A phenylalanine on a loop of the target, right beside a helical surface of aromatic, aliphatic and basic side chains, is the landmark of this binding site. The target is an antitoxin VbhA domain-containing protein from Cyanophyceae, and the binder is a nanobody. None of these binders has been made or assayed, so every structure and binding effect is a prediction.

Target sequence: MKVEHPNELPITEAEAKELEHLKKTIERAIEDGVITRAEFETIKGSIFRQGIISASQLNREISLYRQLVADKLGTGEIFAEPPQ

Starting nanobody: QVQLQESGGGLVQAGGSLRLSCTTSGFTSTIDMVSWFRQAPGEEREFVGAIRLSDGSTDYADSVKGRFTISRDNAKNTFYLQMNSLKTEDTAVYYCAASDFDTSRYGNLAVYLYWGQGTQVTVSS

In silico complex, binder last:
């Protein structure tokens, strides 16, 4: 299976709006220091929404998730519910 | 910190078998998938197979389906890639990687938040 390659085109206005929406969704989910399973599924659905999302935009959204969620889970700043 | 380390690579004759290990530490509860990739010299990294942590289900690239098997040993925090019926085309550096996301976009490398350093597999004719 071939690797996806981000292009170097600038972020579009639509992409910037989607990225800001994702940021707000994540910030709400981690507000109390715990990300629930339902909140994680909402974030996943936002990133992997139906339709074609460019590799560049997916990279931006995953990078935001890493910064706001994954790194903080790793340091213990926030906690997650186990999967069911 | 989340860490992955591959081992078990080496030289093997075509038709032979080899088992790779991916030893993990520091996994968070959001990690949902572990995948194997490989990269031959001068080529891009390619997807080999994946295992879901929730139910142990697996998926494989067509080029390895039926020959390679991914398994997990929770007690040892280790994932395995059993490679059978090896071909010279299987020669590559093999990597394990982990993602918080169970997604069909296996070819998007950014999906994998954590990577091992790789182990060399060489299949001689």
């Amino acid at each position: 299976m071939k690797v996806e390659h981000p292009n170097e085109l600038p972020i579009t206005e639509a992409e910037a709006k989607e990225l800001e929406h994702l940021k707000k969704t994540i910030e709400r989910a981690i507000e109390d220091g715990v990300i629930t399973r339902a909140e994680f599924e909402t974030i996943k659905g936002s990133i992997f929404r139906q339709g074609i999302i460019s590799a560049s935009q997916l990279n931006r959204e995953i990078s935001l998730y890493r910064q706001l969620v994954a790194d903080k889970l790793g340091t213990g700043e926030i906690f997650a519910e186990p999967p069911q | 910190q989340v860490q992955l380390q591959e081992s078990g690579g080496g030289l093997v004759q075509a038709g032979g078998s080899l088992r790779l290990s991916c030893t993990t530490s520091g996994f968070t509860s959001t990690i949902d998938m572990v995948s194997w990739f490989r990269q031959a010299p001068g080529e891009e990294r390619e997807f080999v197979g994946a295992i879901r942590l929730s139910d142990g289900s697996t998926d494989y690239a067509d080029s390895v389906k039926g020959r390679f098997t991914i398994s997990r040993d929770n007690a040892k925090n280790t994932f395995y890639l059993q490679m059978n019926s090896l071909k010279t085309e299987d020669t590559a550096v093999y990597y394990c990687a982990a993602s918080d996301f169970d997604t069909s976009r296996y070819g998007n490398l950014a999906v994998y938040l954590y990577w091992g350093q790789g182990t060399q597999v060489t299949v001689s004719s």

Numbering is sequential along each chain rather than by an antibody scheme. Every mutation is in the binder and is made on the running best, initially the starting nanobody.

## Design 1: F101L

F101, in CDR3, nestles among target F40, K44, I47, I62, Y65 and the loop phenylalanine, F48. With leucine in its place, the predicted effect is strongly negative. No reliable binding pose emerges. Leucine is still hydrophobic, so the pocket probably needs the size and flat face of a ring.

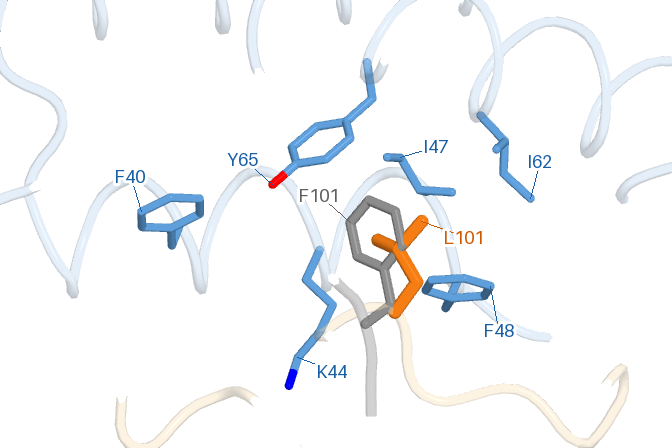
F101L, with the old side chain in gray, the new one in orange, and target F40, K44, I47, F48, I62 and Y65 in blue. Dashes in these pictures mark polar contacts in a single prediction; only those that persist from model to model count as bonds in the text.

## Design 2: D100V

Valine replaces CDR3's D100, which lies against target F40 and Y65 and hydrogen-bonds to the latter. The mutation is computed to be unfavorable. Valine still touches Y65, and its backbone bonds to target K44, which also gains a salt bridge with binder D32. These gains apparently cannot repay the lost Y65 hydrogen bond and F40 contact.

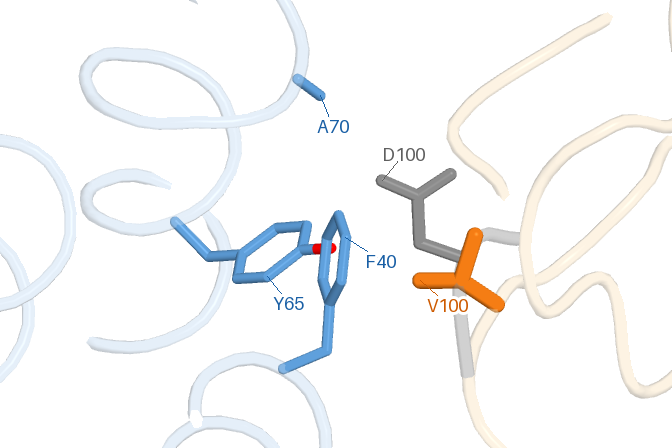
D100V beside target F40, Y65 and A70.

## Design 3: F101V and Y106V

Two CDR3 aromatics become valine: F101 in its pocket, and Y106, which rests on target M1. The pair has a large negative predicted effect. The binder cannot be placed with confidence. An underfilled pocket would agree with design 1, though Y106V may contribute.

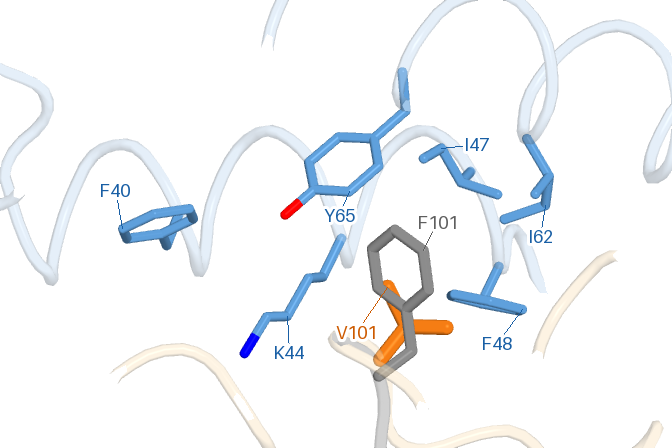
F101V among target F40, I47, F48, I62 and Y65.

## Design 4: L113P

L113, late in CDR3, leans on target Y65 and R66, and its backbone hydrogen-bonds to R66. Proline here is computed to be unfavorable. The pose becomes uncertain, perhaps because proline constrains the backbone and lacks leucine's reach.

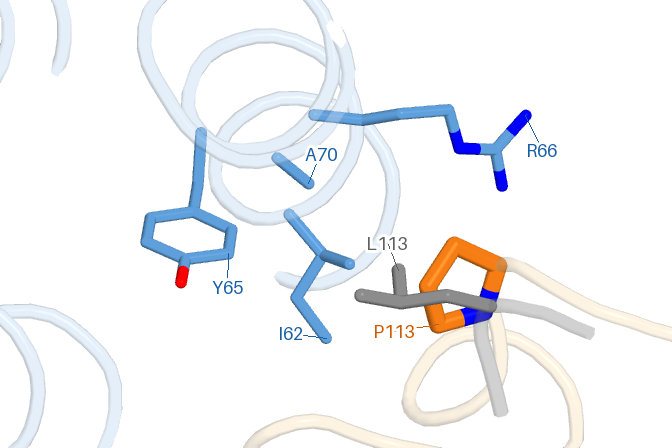
L113P near target I62, Y65, R66 and A70.

## Design 5: D100M and R105I

Methionine replaces D100, the hydrogen-bond partner of target Y65. Isoleucine replaces CDR3's R105, which forms a salt bridge with target E4, bonds to the backbone of target I53 and touches target L58. Together their predicted effect is strongly negative. No dependable pose remains, and since both mutations remove polar interactions, either could be responsible.

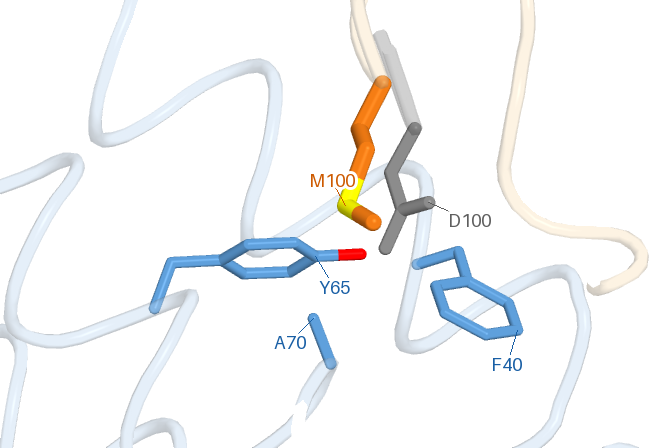
D100M beside target F40, Y65 and A70.

## Design 6: R105L and L109P

R105, with its links to target E4, I53 and L58, now becomes leucine, while nearby L109, which touches target V3, becomes proline. The predicted effect is positive, and both mutations enter the running best.

L105 settles against target F48, and P109 makes no lasting target contact. Binder E44 lets go of target H5, and binder F47 and Y106 leave target M1. Hydrophobic packing on F48 may be worth more than these N-terminal contacts, or proline may help shape CDR3; the pair does not separate the two.

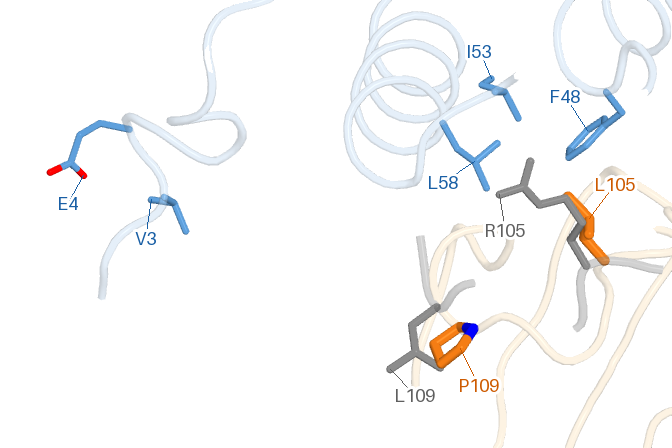
R105L and L109P with target V3, E4, F48, I53 and L58.

## Design 7: S29F and A110S

S29 in CDR1 only grazes target A80, and A110 in CDR3 brushes target L58, N59 and I62. Changing them to phenylalanine and serine is computed to be highly unfavorable. F29 reaches target R37, A80 and P83, while S110 makes only glancing contacts. The pose shifts, however, taking binder T28 and T30 off target L73 and binder F101 off target F40. The new packing seems to displace more useful contacts.

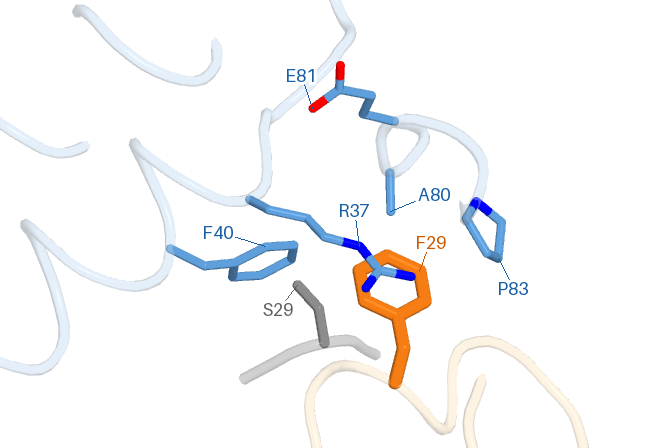
S29F near target R37, A80 and P83, with the old binder laid onto the new pose.

## Design 8: T30S

T30 in CDR1 rests on target L73, and serine removes just its methyl group. The predicted effect is large and negative. No trustworthy pose is found, suggesting that the methyl helps hold CDR1 against this nonpolar surface.

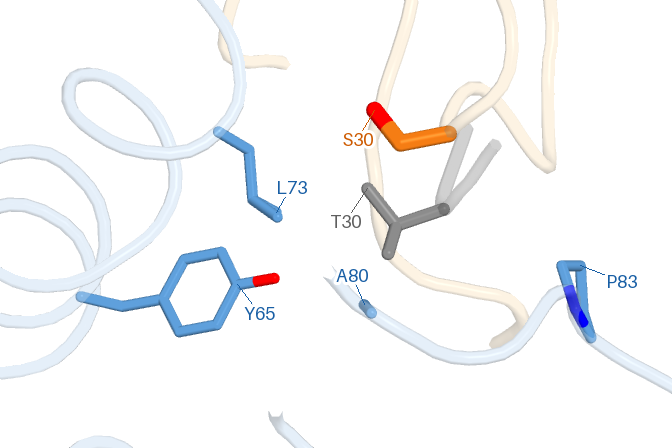
T30S laid onto the earlier design's pose, near target Y65, L73, A80 and P83.

## Design 9: L113P

Proline again replaces L113, which still lies on target Y65 and R66, this time in a binder carrying L105 and P109. It is computed to be strongly unfavorable. The pose is again unresolved, so the need for leucine's packing or backbone shape appears to persist in the altered CDR3.

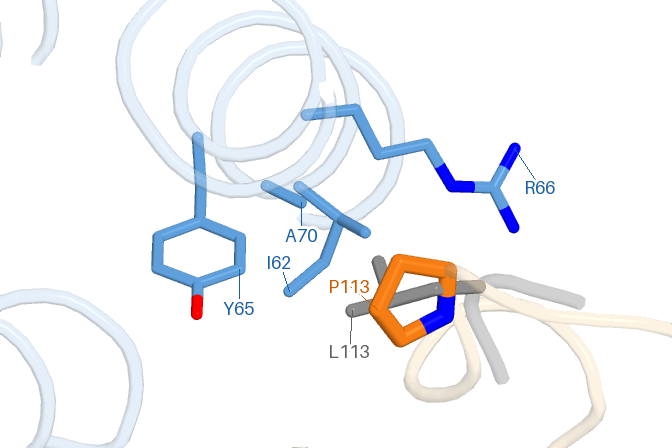
L113P beside target I62, Y65, R66 and A70.

## Design 10: V111I

V111 in CDR3 touches target F48, and isoleucine extends it by one carbon. This is computed to be favorable, and I111 joins the running best. It keeps the F48 contact, while binder L105 gains contacts with target M1 and V3. The extra carbon plausibly tightens the hydrophobic cluster around F48.

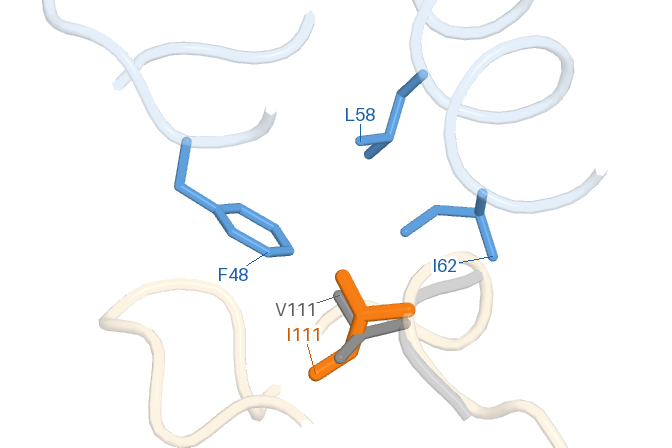
V111I with target F48, L58 and I62.

## Design 11: F101R and T103A

Arginine replaces F101 in the pocket, and alanine replaces T103, another CDR3 contact of target F48. The result is a strongly negative predicted effect. The complex has no well-defined arrangement. A charge in a largely nonpolar pocket is a likely cause, although trimming T103 may also cost something.

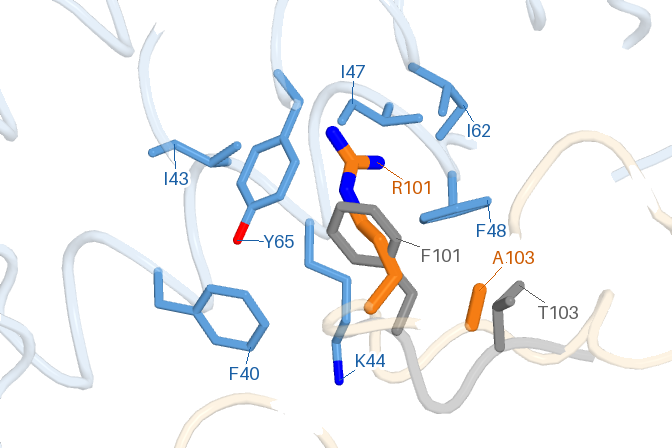
F101R and T103A laid onto the earlier design's pose, among target F40, K44, I47, F48 and Y65.

## Design 12: F101D and N108F

The pocket-filling F101 becomes aspartate, and N108 in CDR3, which skims target V3 and L58, becomes phenylalanine. This combination is computed to be very unfavorable. The binder adopts a different pose, with D101 forming a salt bridge to target K44 and F108 contacting target M1, V3, F48, L58 and I62. A ring added elsewhere does not seem to substitute for the one at 101.

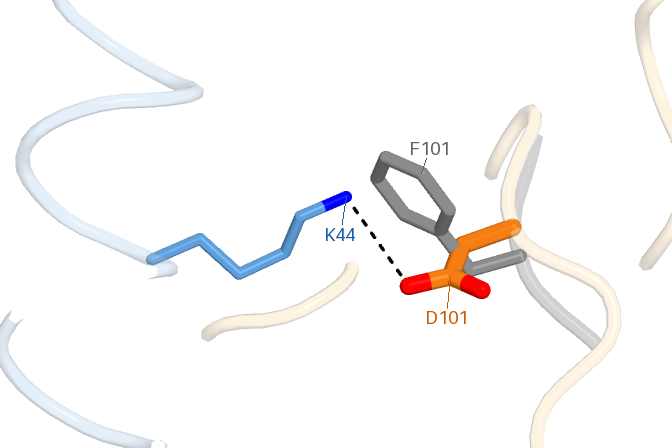
F101D and target K44, with the old binder laid onto the new pose.

## Design 13: T30S

With I111 now present, serine again replaces T30 at its contact with target L73. The predicted effect is strongly negative. S30 has no stable target contact, and binder L105 loses target M1 and V3. This supports the inference that position 30 needs nonpolar bulk to reach the target.

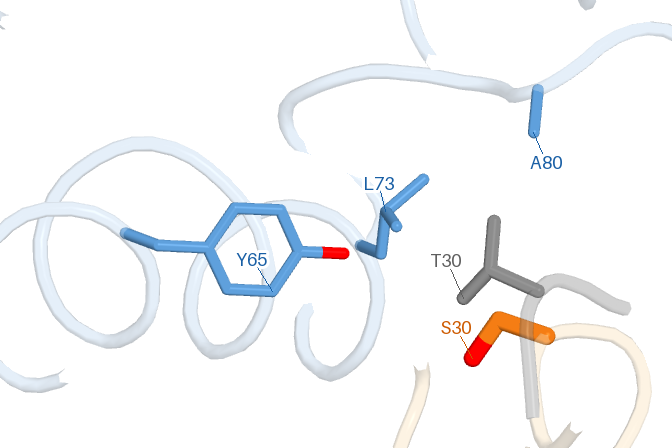
T30S near target Y65, L73 and A80.

## Design 14: L113E

Glutamate replaces L113, which contacts target Y65 and R66 and bonds to R66 through its backbone. The mutation is computed to be highly unfavorable. No convincing pose appears. Although an acid could in principle pair with the arginine, leucine's nonpolar packing probably matters more.

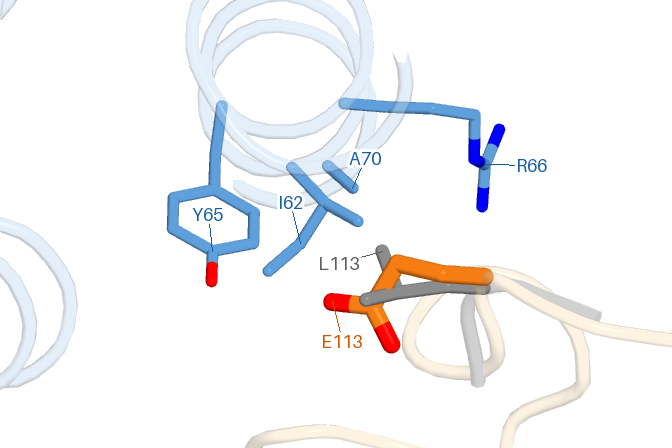
L113E beside target I62, Y65, R66 and A70.

## Design 15: T30L

T30, resting on target L73, becomes the longer, fully nonpolar leucine. The predicted effect is positive, and L30 is carried into the running best. It spans target F40, L73 and A80. Binder S29 gains target P83 and binder Y114 gains target A70, while binder L105 and A110 lose target V3 and L58, respectively. Leucine likely covers a hydrophobic patch that threonine only partly reaches and serine misses.

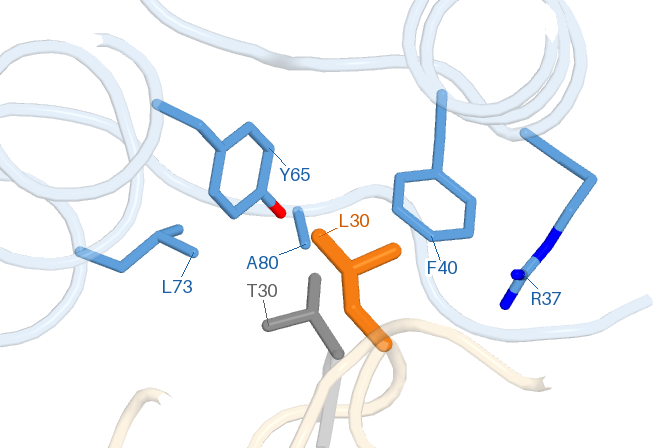
T30L among target R37, F40, Y65, L73 and A80.

## Design 16: L30V and L105K

Valine shortens L30, which lies on target F40, L73 and A80, and lysine replaces L105 on target F48. Their joint predicted effect is strongly negative. The binder's placement becomes unreliable. Valine may fall short of its patch and lysine may suit the nonpolar cluster poorly, but neither is tested alone.

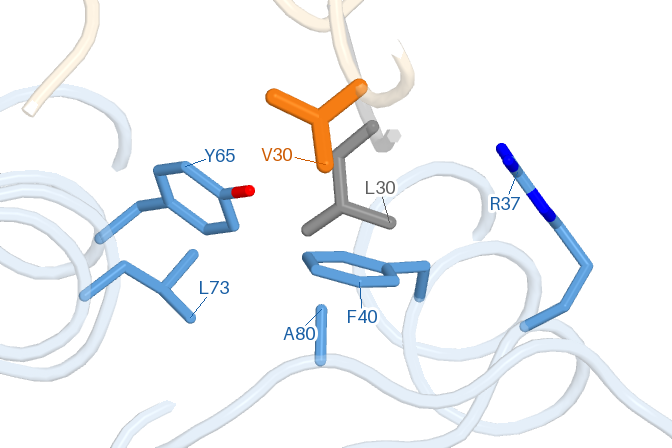
L30V with target F40, Y65, L73 and A80.

## Design 17: D100Y

D100, touching target F40 and hydrogen-bonded to target Y65, becomes tyrosine. This is computed to be strongly unfavorable. Y100 contacts target F40, Y65, A70 and L73, but the Y65 hydrogen bond is gone. Binder L113 also loses its bond to target R66, and binder Y114 leaves A70. As with valine, packing apparently cannot replace aspartate's polar interaction.

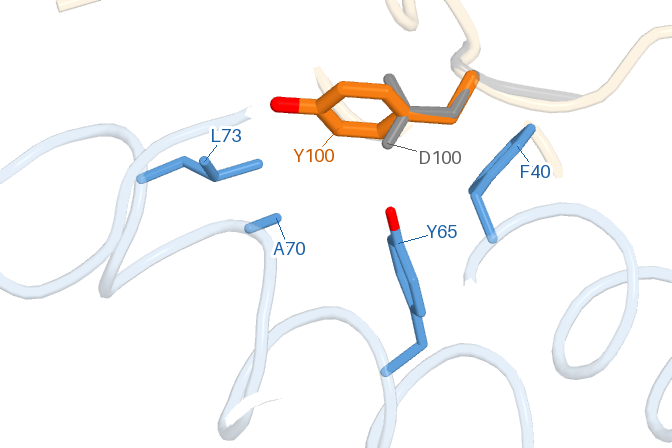
D100Y among target F40, Y65, A70 and L73.

## Design 18: Y114F

Y114, at the end of CDR3, touches target A70, and phenylalanine removes only its hydroxyl. A large negative effect is predicted. No clear pose results. The contacts do not explain this, since the hydroxyl has no modelled hydrogen bond to the target.

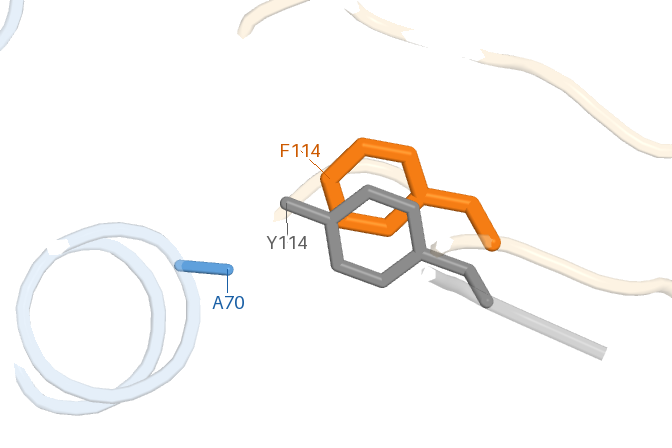
Y114F beside target A70.

## Design 19: L113D

Aspartate takes the place of L113 against target Y65 and R66. The change is computed to be very unfavorable. D113 forms a salt bridge with R66 and touches target A70, and binder V2 and A110 gain backbone hydrogen bonds to target G74 and R66, respectively. Yet position 113 no longer covers Y65, and binder F101 loses target I62. The lost hydrophobic packing probably outweighs the new polar bonds.

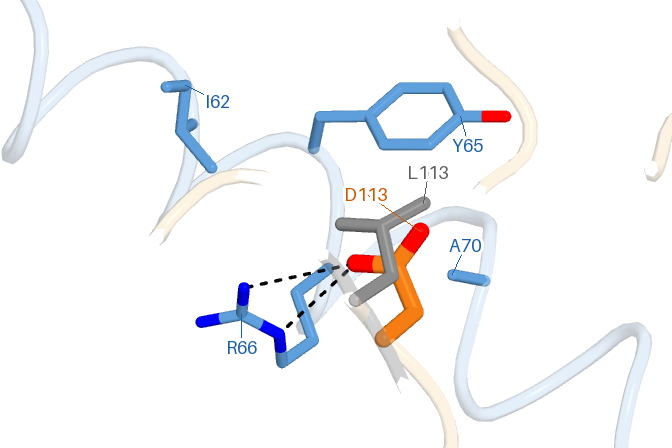
L113D near target I62, Y65, R66 and A70.

## What the target wants

The overall best is design 15, which carries T30L, R105L, L109P and V111I. Relative to the start, their combined predicted effect is strongly positive, and the interface is modelled with confidence.

Final nanobody: QVQLQESGGGLVQAGGSLRLSCTTSGFTSLIDMVSWFRQAPGEEREFVGAIRLSDGSTDYADSVKGRFTISRDNAKNTFYLQMNSLKTEDTAVYYCAASDFDTSLYGNPAIYLYWGQGTQVTVSS

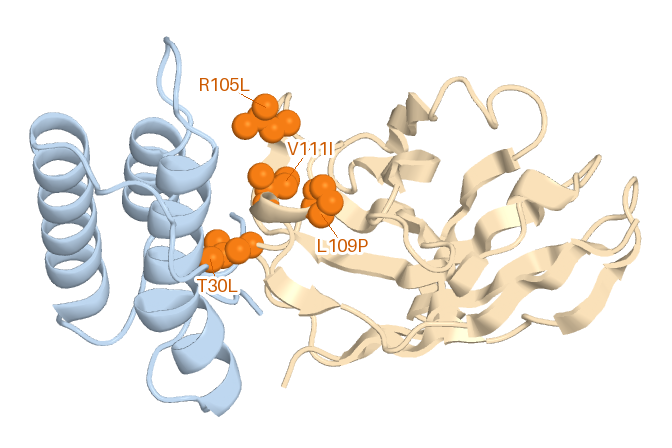
The final complex, with the target in pale blue, the binder in pale orange and the side chains that differ from the start as orange spheres.

The predictions favor a hydrophobic core built on phenylalanine at binder position 101, seated among target F40, K44, I47, F48, I62 and Y65. Binder T103, L105 and I111 surround target F48. Isoleucine is preferred to valine at 111, whereas the benefit of L105 is seen only together with P109. Leucine is favored at 30, to reach target F40, L73 and A80, and at 113, to lie along target Y65 and R66.

Among polar residues, the predictions favor keeping aspartate at 100 for its hydrogen bond to target Y65, and tyrosine at 114 beside target A70. In the final model, binder D102 also pairs with target K44 and binder S29 bonds to the backbone of target E81, though neither interaction is tested alone.

They argue against shrinking or charging position 101, shortening 30, putting proline or an acid at 113, and trading D100 for a hydrophobic or aromatic side chain. New salt bridges and extra aromatic contacts are not predicted to pay when they come at the expense of the core packing.